# Reading an interface: a nanobody against a NUMOD4 motif protein

The target is a NUMOD4 motif family protein from Mycobacteroides abscessus, possibly just one domain of it: MEEEVWRFVPGHWRYFVSSQGQVYSFRTKRILKPDVVSGRYPRVDLDGKQTVKVHHLVAAAFLGPRPEGALVLHRDDDATNNTLDNIY

The starting binder is a nanobody (VHH): QVQLQESGGGLVQPGGSLRLSCIASGRTSSINIMGWFRQVPGKERTFVSGITILDGTTYYVNSVKGRFTISRDRAKNTVYLQMNSLKPEDTAVYYCAAVAPRLGLEYWGQGTQVTVSS

Computed backbone of the complex, before any changes:
């Protein structure tokens, strides 16, 4: 079995994101529950100041910066499956 | 339960170097991230540097990039912070932290004083 890896969210040292698409807040000491609305990408709120899509966090932490205009995609077309293996 | 023991602080002149160590003991298998924070009296702790345990990816606050290097020795459950080109604004108590996100737990060491003064 592949072991879950955690990395810092780039630019947001108070948050960590895992290879399984979990987002952890160092300040509140909890895994965040994404805001999920039908037909939209799951999102989390960072510091009460910005809402960010979970698949973007996974891509930024594990795949590095992307060229401007490049998309972050889901291999199985399921917007709620934000595991690293499903993101490209 | 995880215990963290910092060492390596001290008094140093501007431009000098120190190497901090943090040894983790106890049930360390759940620790995914370790790092260093620092605190000046009257202010909250701020992030300095971190490292992911499994893949060794390192992170730094901008003010220390190029001067500080974090590293790990997984066999010894130890994280190091090599601090070069020290400045008076680096003066603080430095704390080691270890994070187990799935458990919702974080652990802190006792702190080690770093003083940069002529």
């Amino acid at each position: 079995m592949e072991e879950e890896v955690w990395r810092f969210v780039p630019g947001h040292w108070r948050y960590f994101v895992s290879s399984q698409g979990q987002v952890y807040s160092f300040r509140t000491k909890r895994i965040l529950k994404p805001d999920v609305v039908s037909g939209r990408y799951p999102r989390v709120d960072l510091d009460g100041k910005q809402t960010v899509k979970v698949h973007h966090l996974v891509a930024a932490a594990f795949l590095g910066p992307r060229p401007e205009g490049a998309l972050v995609l889901h291999r199985d077309d399921d917007a709620t499956n934000n595991t690293l293996d499903n993101i490209y | 339960q995880v215990q963290l023991q910092e060492s390596g602080g001290g008094l140093v002149q501007p431009g000098g170097s120190l190497r901090l160590s943090c040894i983790a003991s106890g049930r360390t298998s759940s620790i995914n991230i370790m790092g260093w924070f620092r605190q000046v009296p009257g202010k909250e702790r701020t992030f300095v540097s971190g490292i992911t345990i499994l893949d060794g990816t390192t992170y730094y606050v901008n003010s220390v990039k190029g001067r500080f290097t974090i590293s790990r020795d997984r066999a010894k459950n130890t994280v190091y912070l090599q601090m070069n080109s020290l400045k008076p604004e680096d003066t603080a108590v430095y704390y080691c932290a270890a994070v187990a996100p799935r458990l919702g737990l974080e652990y802190w060491g006792q702190g080690t004083q770093v003083t940069v003064s002529s």

The site on the target is largely strand and loop. It includes the aromatic residues W6, F8, W13, F16, Y24 and F26, along with the charged E3, E4, R7 and K29. The nanobody meets it with all three CDR loops and part of its framework. Residues are numbered sequentially along each chain, without an antibody numbering scheme.

Every structure and binding outcome here is computed, not measured in a laboratory. Each variant makes one edit to the running best, initially the starting binder, and is compared with it.

## 1. D55Q

Q: After D55Q in CDR2, how well does this binder bind?

A: Much less well, by prediction. Binder D55 forms a salt bridge with target R7. Glutamine is longer and uncharged, and the variant cannot be placed with confidence. Losing the charge pair is a plausible cause. The edit is dropped.

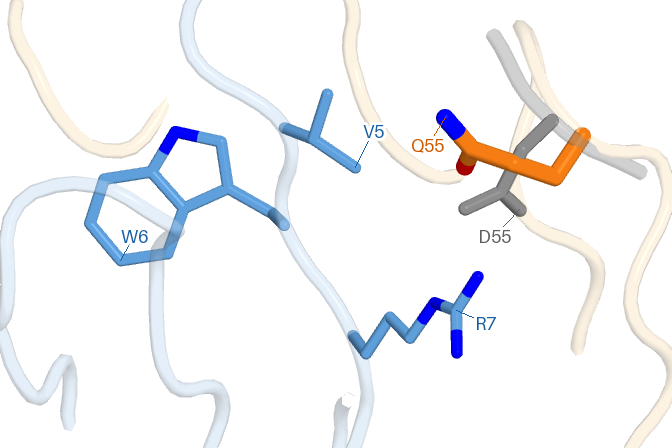
D55Q near target V5, W6 and R7, with the old side chain gray, the new one orange and target residues blue. The close-ups each come from a single predicted structure, whose polar contacts are dashed; the text goes by what most predictions agree on, which may be fewer bonds.

## 2. R102K

Q: Would the binder bind better or worse after R102K in CDR3?

A: Worse, the prediction says. Binder R102 pairs with target E4, lies against W6 and Q22, and hydrogen-bonds to Q20. Lysine keeps only the salt bridge, so arginine's broad, flat guanidinium group seems to supply more than charge. R102 stays.

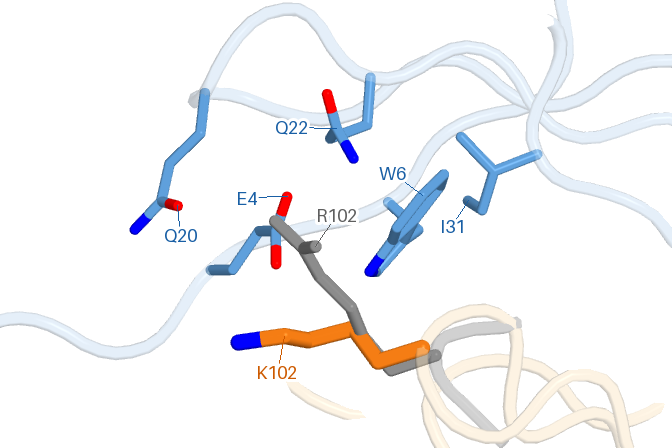
R102K with target E4, W6, Q20, Q22 and I31.

## 3. T52I

Q: Is T52I in CDR2 favourable or unfavourable for binding?

A: It is predicted to be unfavourable, and is set aside. Binder T52 rests against target R7, while the isoleucine variant has no dependable modelled position. A bulkier side chain lacking a hydroxyl may fit this spot poorly.

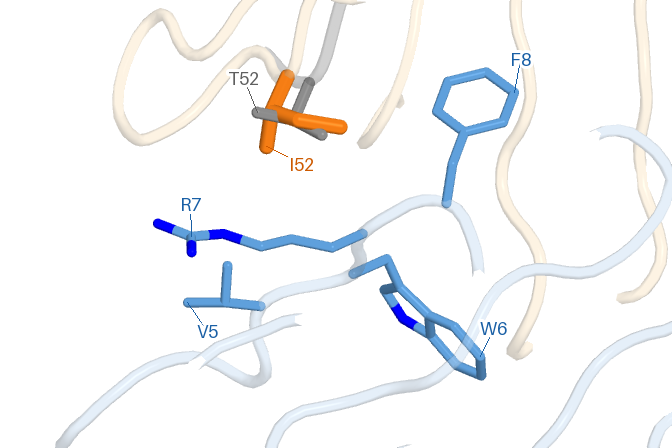
T52I with target V5, W6, R7 and F8.

## 4. D55Y

Q: How well does the binder bind after D55Y in CDR2?

A: Less well than before, as modelled. Tyrosine cannot reproduce the salt bridge to target R7, and the placement is again uncertain. Both neutral replacements lose ground, which suggests that the acid matters. D55 stays.

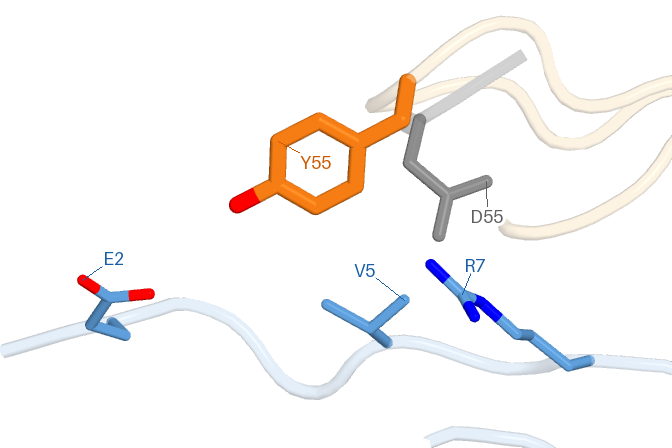
D55Y with target E2, V5 and R7.

## 5. Y59K

Q: Would binding be better or worse after Y59K in CDR2?

A: Neither; it is expected to be similar. Binder Y59 touches target F8 and hydrogen-bonds to its backbone, whereas lysine keeps only the touch. Elsewhere, binder T52 reaches target F8 and binder R102 reaches target I31, while binder V99 loses target F16. These shifts may cancel out. Y59 is retained.

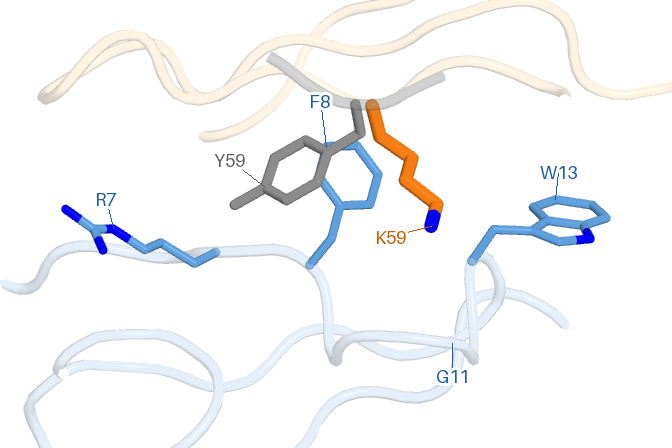
Y59K with target R7, F8, G11 and W13.

## 6. T57S

Q: Does T57S in CDR2 favour or disfavour binding?

A: It favours binding in the prediction, and becomes the running best. Binder T57 only grazes target R7, but serine settles against it. Binder Y59 also gains contact with target W13 and a hydrogen bond to the backbone of target G11. Removing a methyl group may let the loop sit closer.

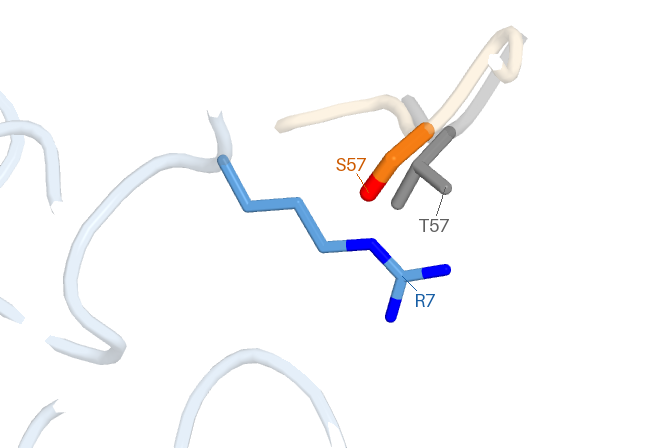
T57S beside target R7.

## 7. T52D

Q: After T52D in CDR2, how well does the binder bind?

A: Far less well, by computation, so the edit is discarded. In the running best, binder T52 lies against target W6 and F8. With aspartate, no reliable arrangement emerges. Although target R7 is nearby, burying a charge beside aromatic residues is probably costly.

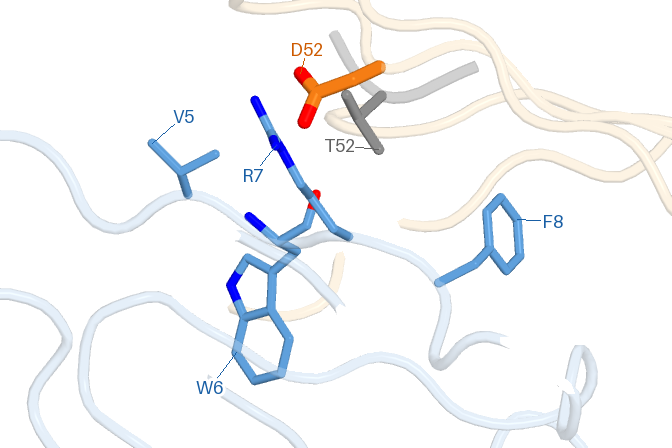
T52D with target V5, W6, R7 and F8.

## 8. E106D

Q: Would the binder bind better or worse after E106D in CDR3?

A: Better, according to the model, and the edit joins T57S in the running best. Both acids touch target F26 and K29 and form a salt bridge with K29, so the contacts do not explain the gain. Perhaps the shorter side chain gives up less freedom on binding.

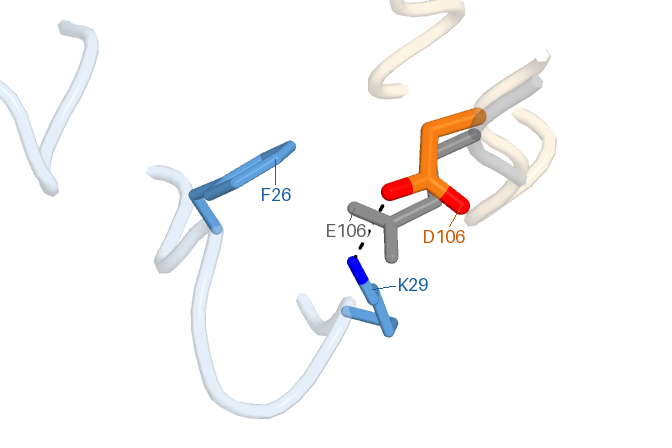
E106D with target F26 and K29.

## 9. G50A

Q: Is G50A in CDR2 favourable or unfavourable?

A: Strongly unfavourable for predicted binding. Binder G50 hardly meets target F8, and alanine makes real contact with it. However, binder I33 and T52 both lose F8, and binder S57 loses target R7. The added methyl seems to wedge the surfaces apart. G50 stays.

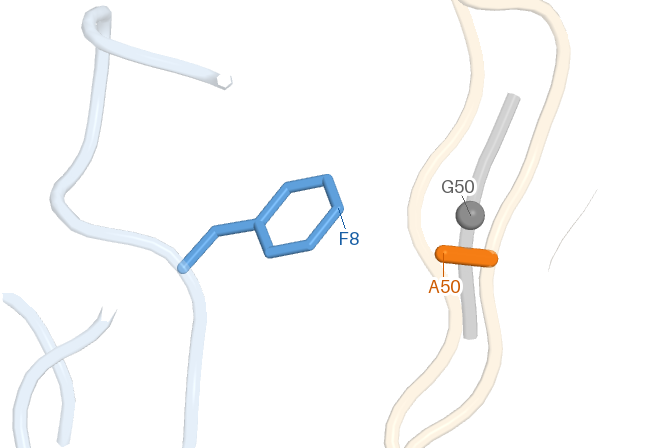
G50A beside target F8.

## 10. T52S

Q: How well does the binder bind after T52S in CDR2?

A: Better than before, by prediction, and this variant becomes the running best. Binder T52 leans on target W6, R7 and F8; serine trades those contacts for a hydrogen bond to the W6 backbone. Binder I33 gains target R7, though binder Y59 no longer nestles against target G11. Taken with the isoleucine and aspartate variants, this suggests a tight spot suited to a small, neutral hydroxyl side chain.

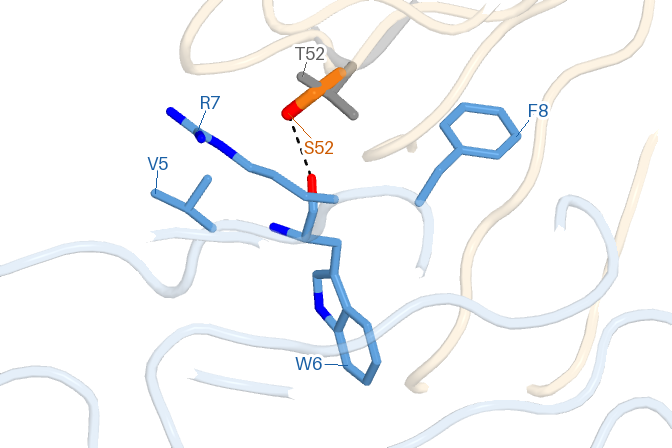
T52S with target V5, W6, R7 and F8.

## 11. L54K

Q: Would binding be better or worse after L54K in CDR2?

A: Neither; the computed binding is similar. Binder L54 touches target V5. Lysine keeps that contact, reaches target E3 to form a salt bridge, and hydrogen-bonds to the backbone of target E4. These polar gains may only repay the cost of shedding water. L54 remains.

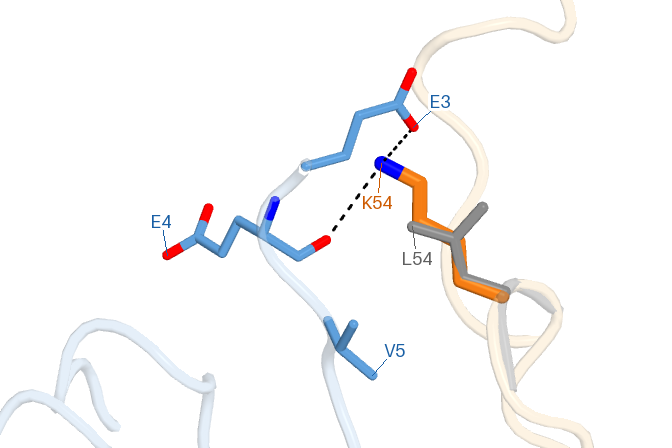
L54K with target E3, E4 and V5.

## 12. G50S

Q: Does G50S in CDR2 favour or disfavour binding?

A: It heavily disfavours predicted binding, and is dropped. Like glycine, serine only skims target F8, yet binder I33 loses target R7 and F8, and binder V99 loses target F16. As with alanine, even a small side chain appears to upset the surrounding fit.

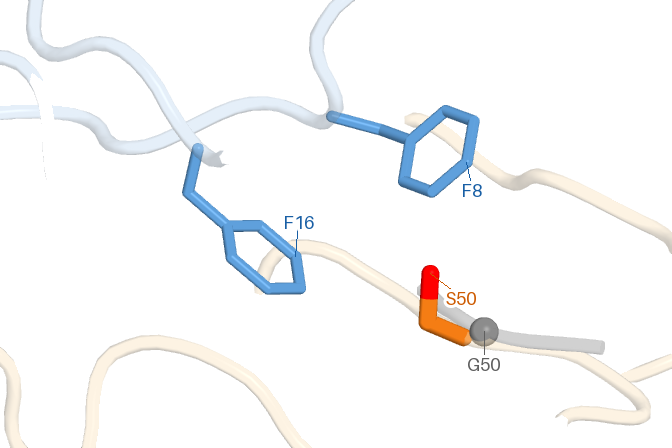
G50S with target F8 and F16.

## 13. S57D

Q: After S57D in CDR2, how well does the binder bind?

A: About as well as before, in the model. Aspartate keeps serine's contact with target R7 and adds a salt bridge to it, while binder Y59 regains contact with target G11. A further acid may add little where R7 already has binder D55 as a partner. S57 is kept.

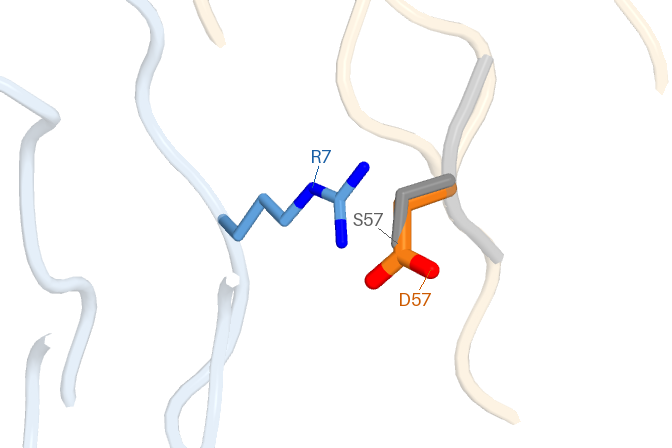
S57D beside target R7.

## 14. L54R

Q: Would the binder bind better or worse after L54R in CDR2?

A: Neither; it is predicted to be much the same. Arginine preserves leucine's contact with target V5 and adds contact and a salt bridge with target E3. Lysine fared likewise, suggesting that pairing with this loop glutamate is worth little overall. L54 stays.

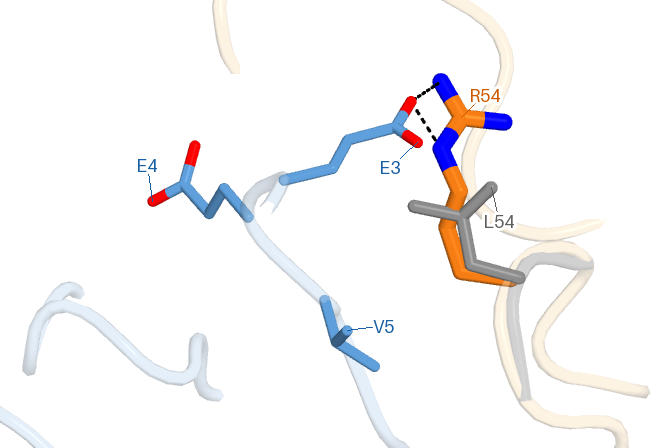
L54R with target E3, E4 and V5.

## 15. I51F

Q: Is I51F in CDR2 favourable or unfavourable?

A: Unfavourable, as computed. Neither side chain does more than brush target F8. Binder E44 gains a salt bridge to target R14, binder S57 swaps its snug contact with target R7 for a hydrogen bond, and binder Y59 loses target W13. The larger ring may act indirectly by shifting CDR2. I51 is retained.

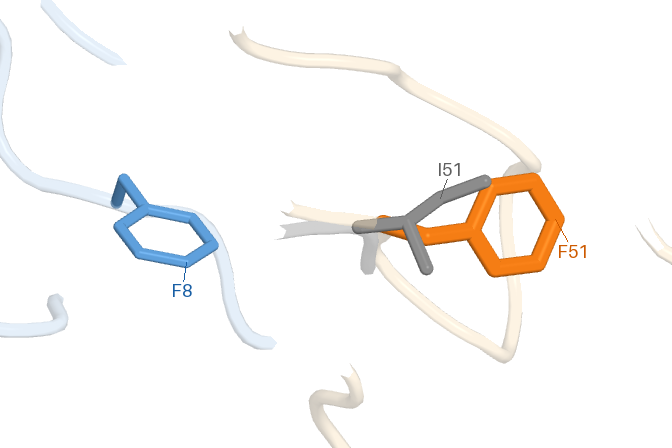
I51F near target F8.

## 16. N32D

Q: How well does the binder bind after N32D in CDR1?

A: Less well, the model suggests. Both side chains touch target W6. Binder S57 gains a hydrogen bond to target R7, but binder Y59 loses target W13, and binder R102 loses both target I31 and its salt bridge with target E4. The new negative charge may disturb that nearby pair. N32 stays.

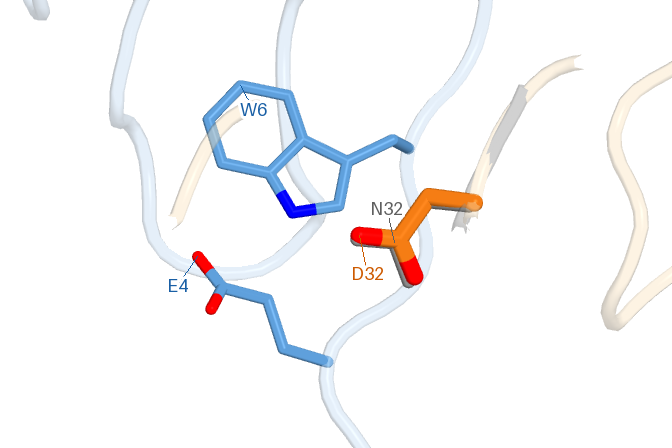
N32D with target E4 and W6.

## 17. G104Y

Q: Would binding be better or worse after G104Y in CDR3?

A: Neither; similar binding is expected. Binder G104 makes only glancing contact with target Y24 and K29, while tyrosine reaches target R30 and I31. Extra contact at the edge of the site apparently adds little. The edit is not carried forward.

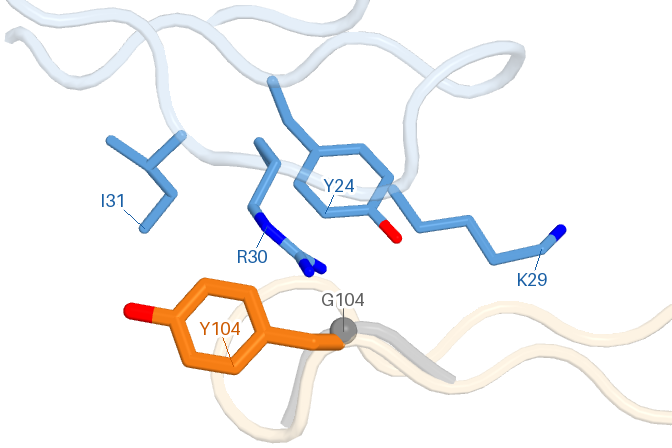
G104Y with target Y24, K29, R30 and I31.

## 18. S57R

Q: Does S57R in CDR2 favour or disfavour binding?

A: It disfavours binding in the prediction. Arginine still touches target R7, as serine does, but brings a positive charge close to it. Repulsion is a likely cause, especially since aspartate is tolerated here. S57 remains.

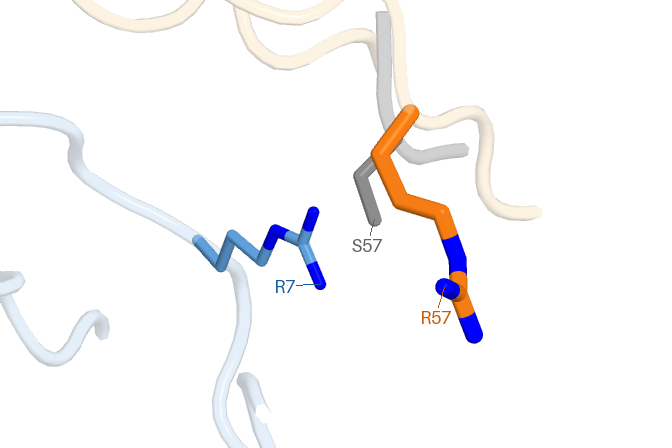
S57R beside target R7.

## 19. L105Y

Q: After L105Y in CDR3, how well does the binder bind?

A: About as well as before, by prediction. Leucine and tyrosine both have only marginal contact with target Y24, so this side chain probably contributes little to the interface. L105 stays.

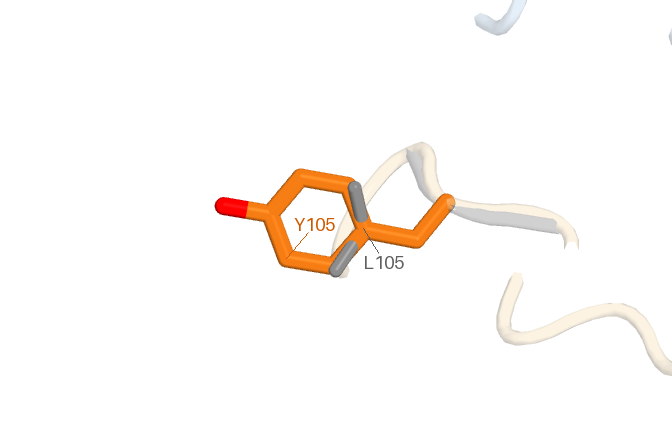
L105Y, with no target residue close enough to be drawn.

## The overall best design

The best design is the variant from trial 10, carrying T57S, E106D and T52S. It is predicted to bind far better than the starting nanobody, and its interface is modelled with confidence.

Its sequence is: QVQLQESGGGLVQPGGSLRLSCIASGRTSSINIMGWFRQVPGKERTFVSGISILDGSTYYVNSVKGRFTISRDRAKNTVYLQMNSLKPEDTAVYYCAAVAPRLGLDYWGQGTQVTVSS

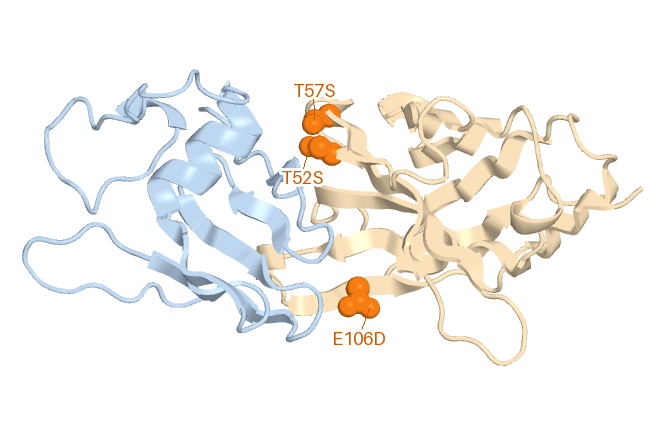
The final complex, with the target pale blue, the binder pale orange and the side chains that differ from the start as orange spheres.

## What this target wants from a binder

In the model, the target's aromatic surface is covered by hydrophobic binder residues. Binder I33, F47 and Y59 meet target F8; binder F37, F47 and Y59 meet target W13; and binder V99, P101 and W108 share target F16, Y24 and F26. Most of these binder positions are not varied, so their importance is inferred from contacts alone.

Around that surface, the predictions favor specific charge partners on the binder: aspartate at 55 for target R7, arginine rather than lysine at 102 for target E4 and its neighbours, and aspartate rather than glutamate at 106 for target K29. Where CDR2 approaches the target's W6–F8 strand, they favor small residues: glycine at 50, serine at 52 to hydrogen-bond to the backbone, and serine at 57, where aspartate does about as well.

Extra contacts from binder positions 54 and 104 bring no predicted gain, nor does a larger ring at 105. The predictions argue against even a small side chain at binder position 50, added bulk at 51, bulk or an acid at 52, an acid at 32, removing the acid at 55, and a positive charge at 57 beside target R7.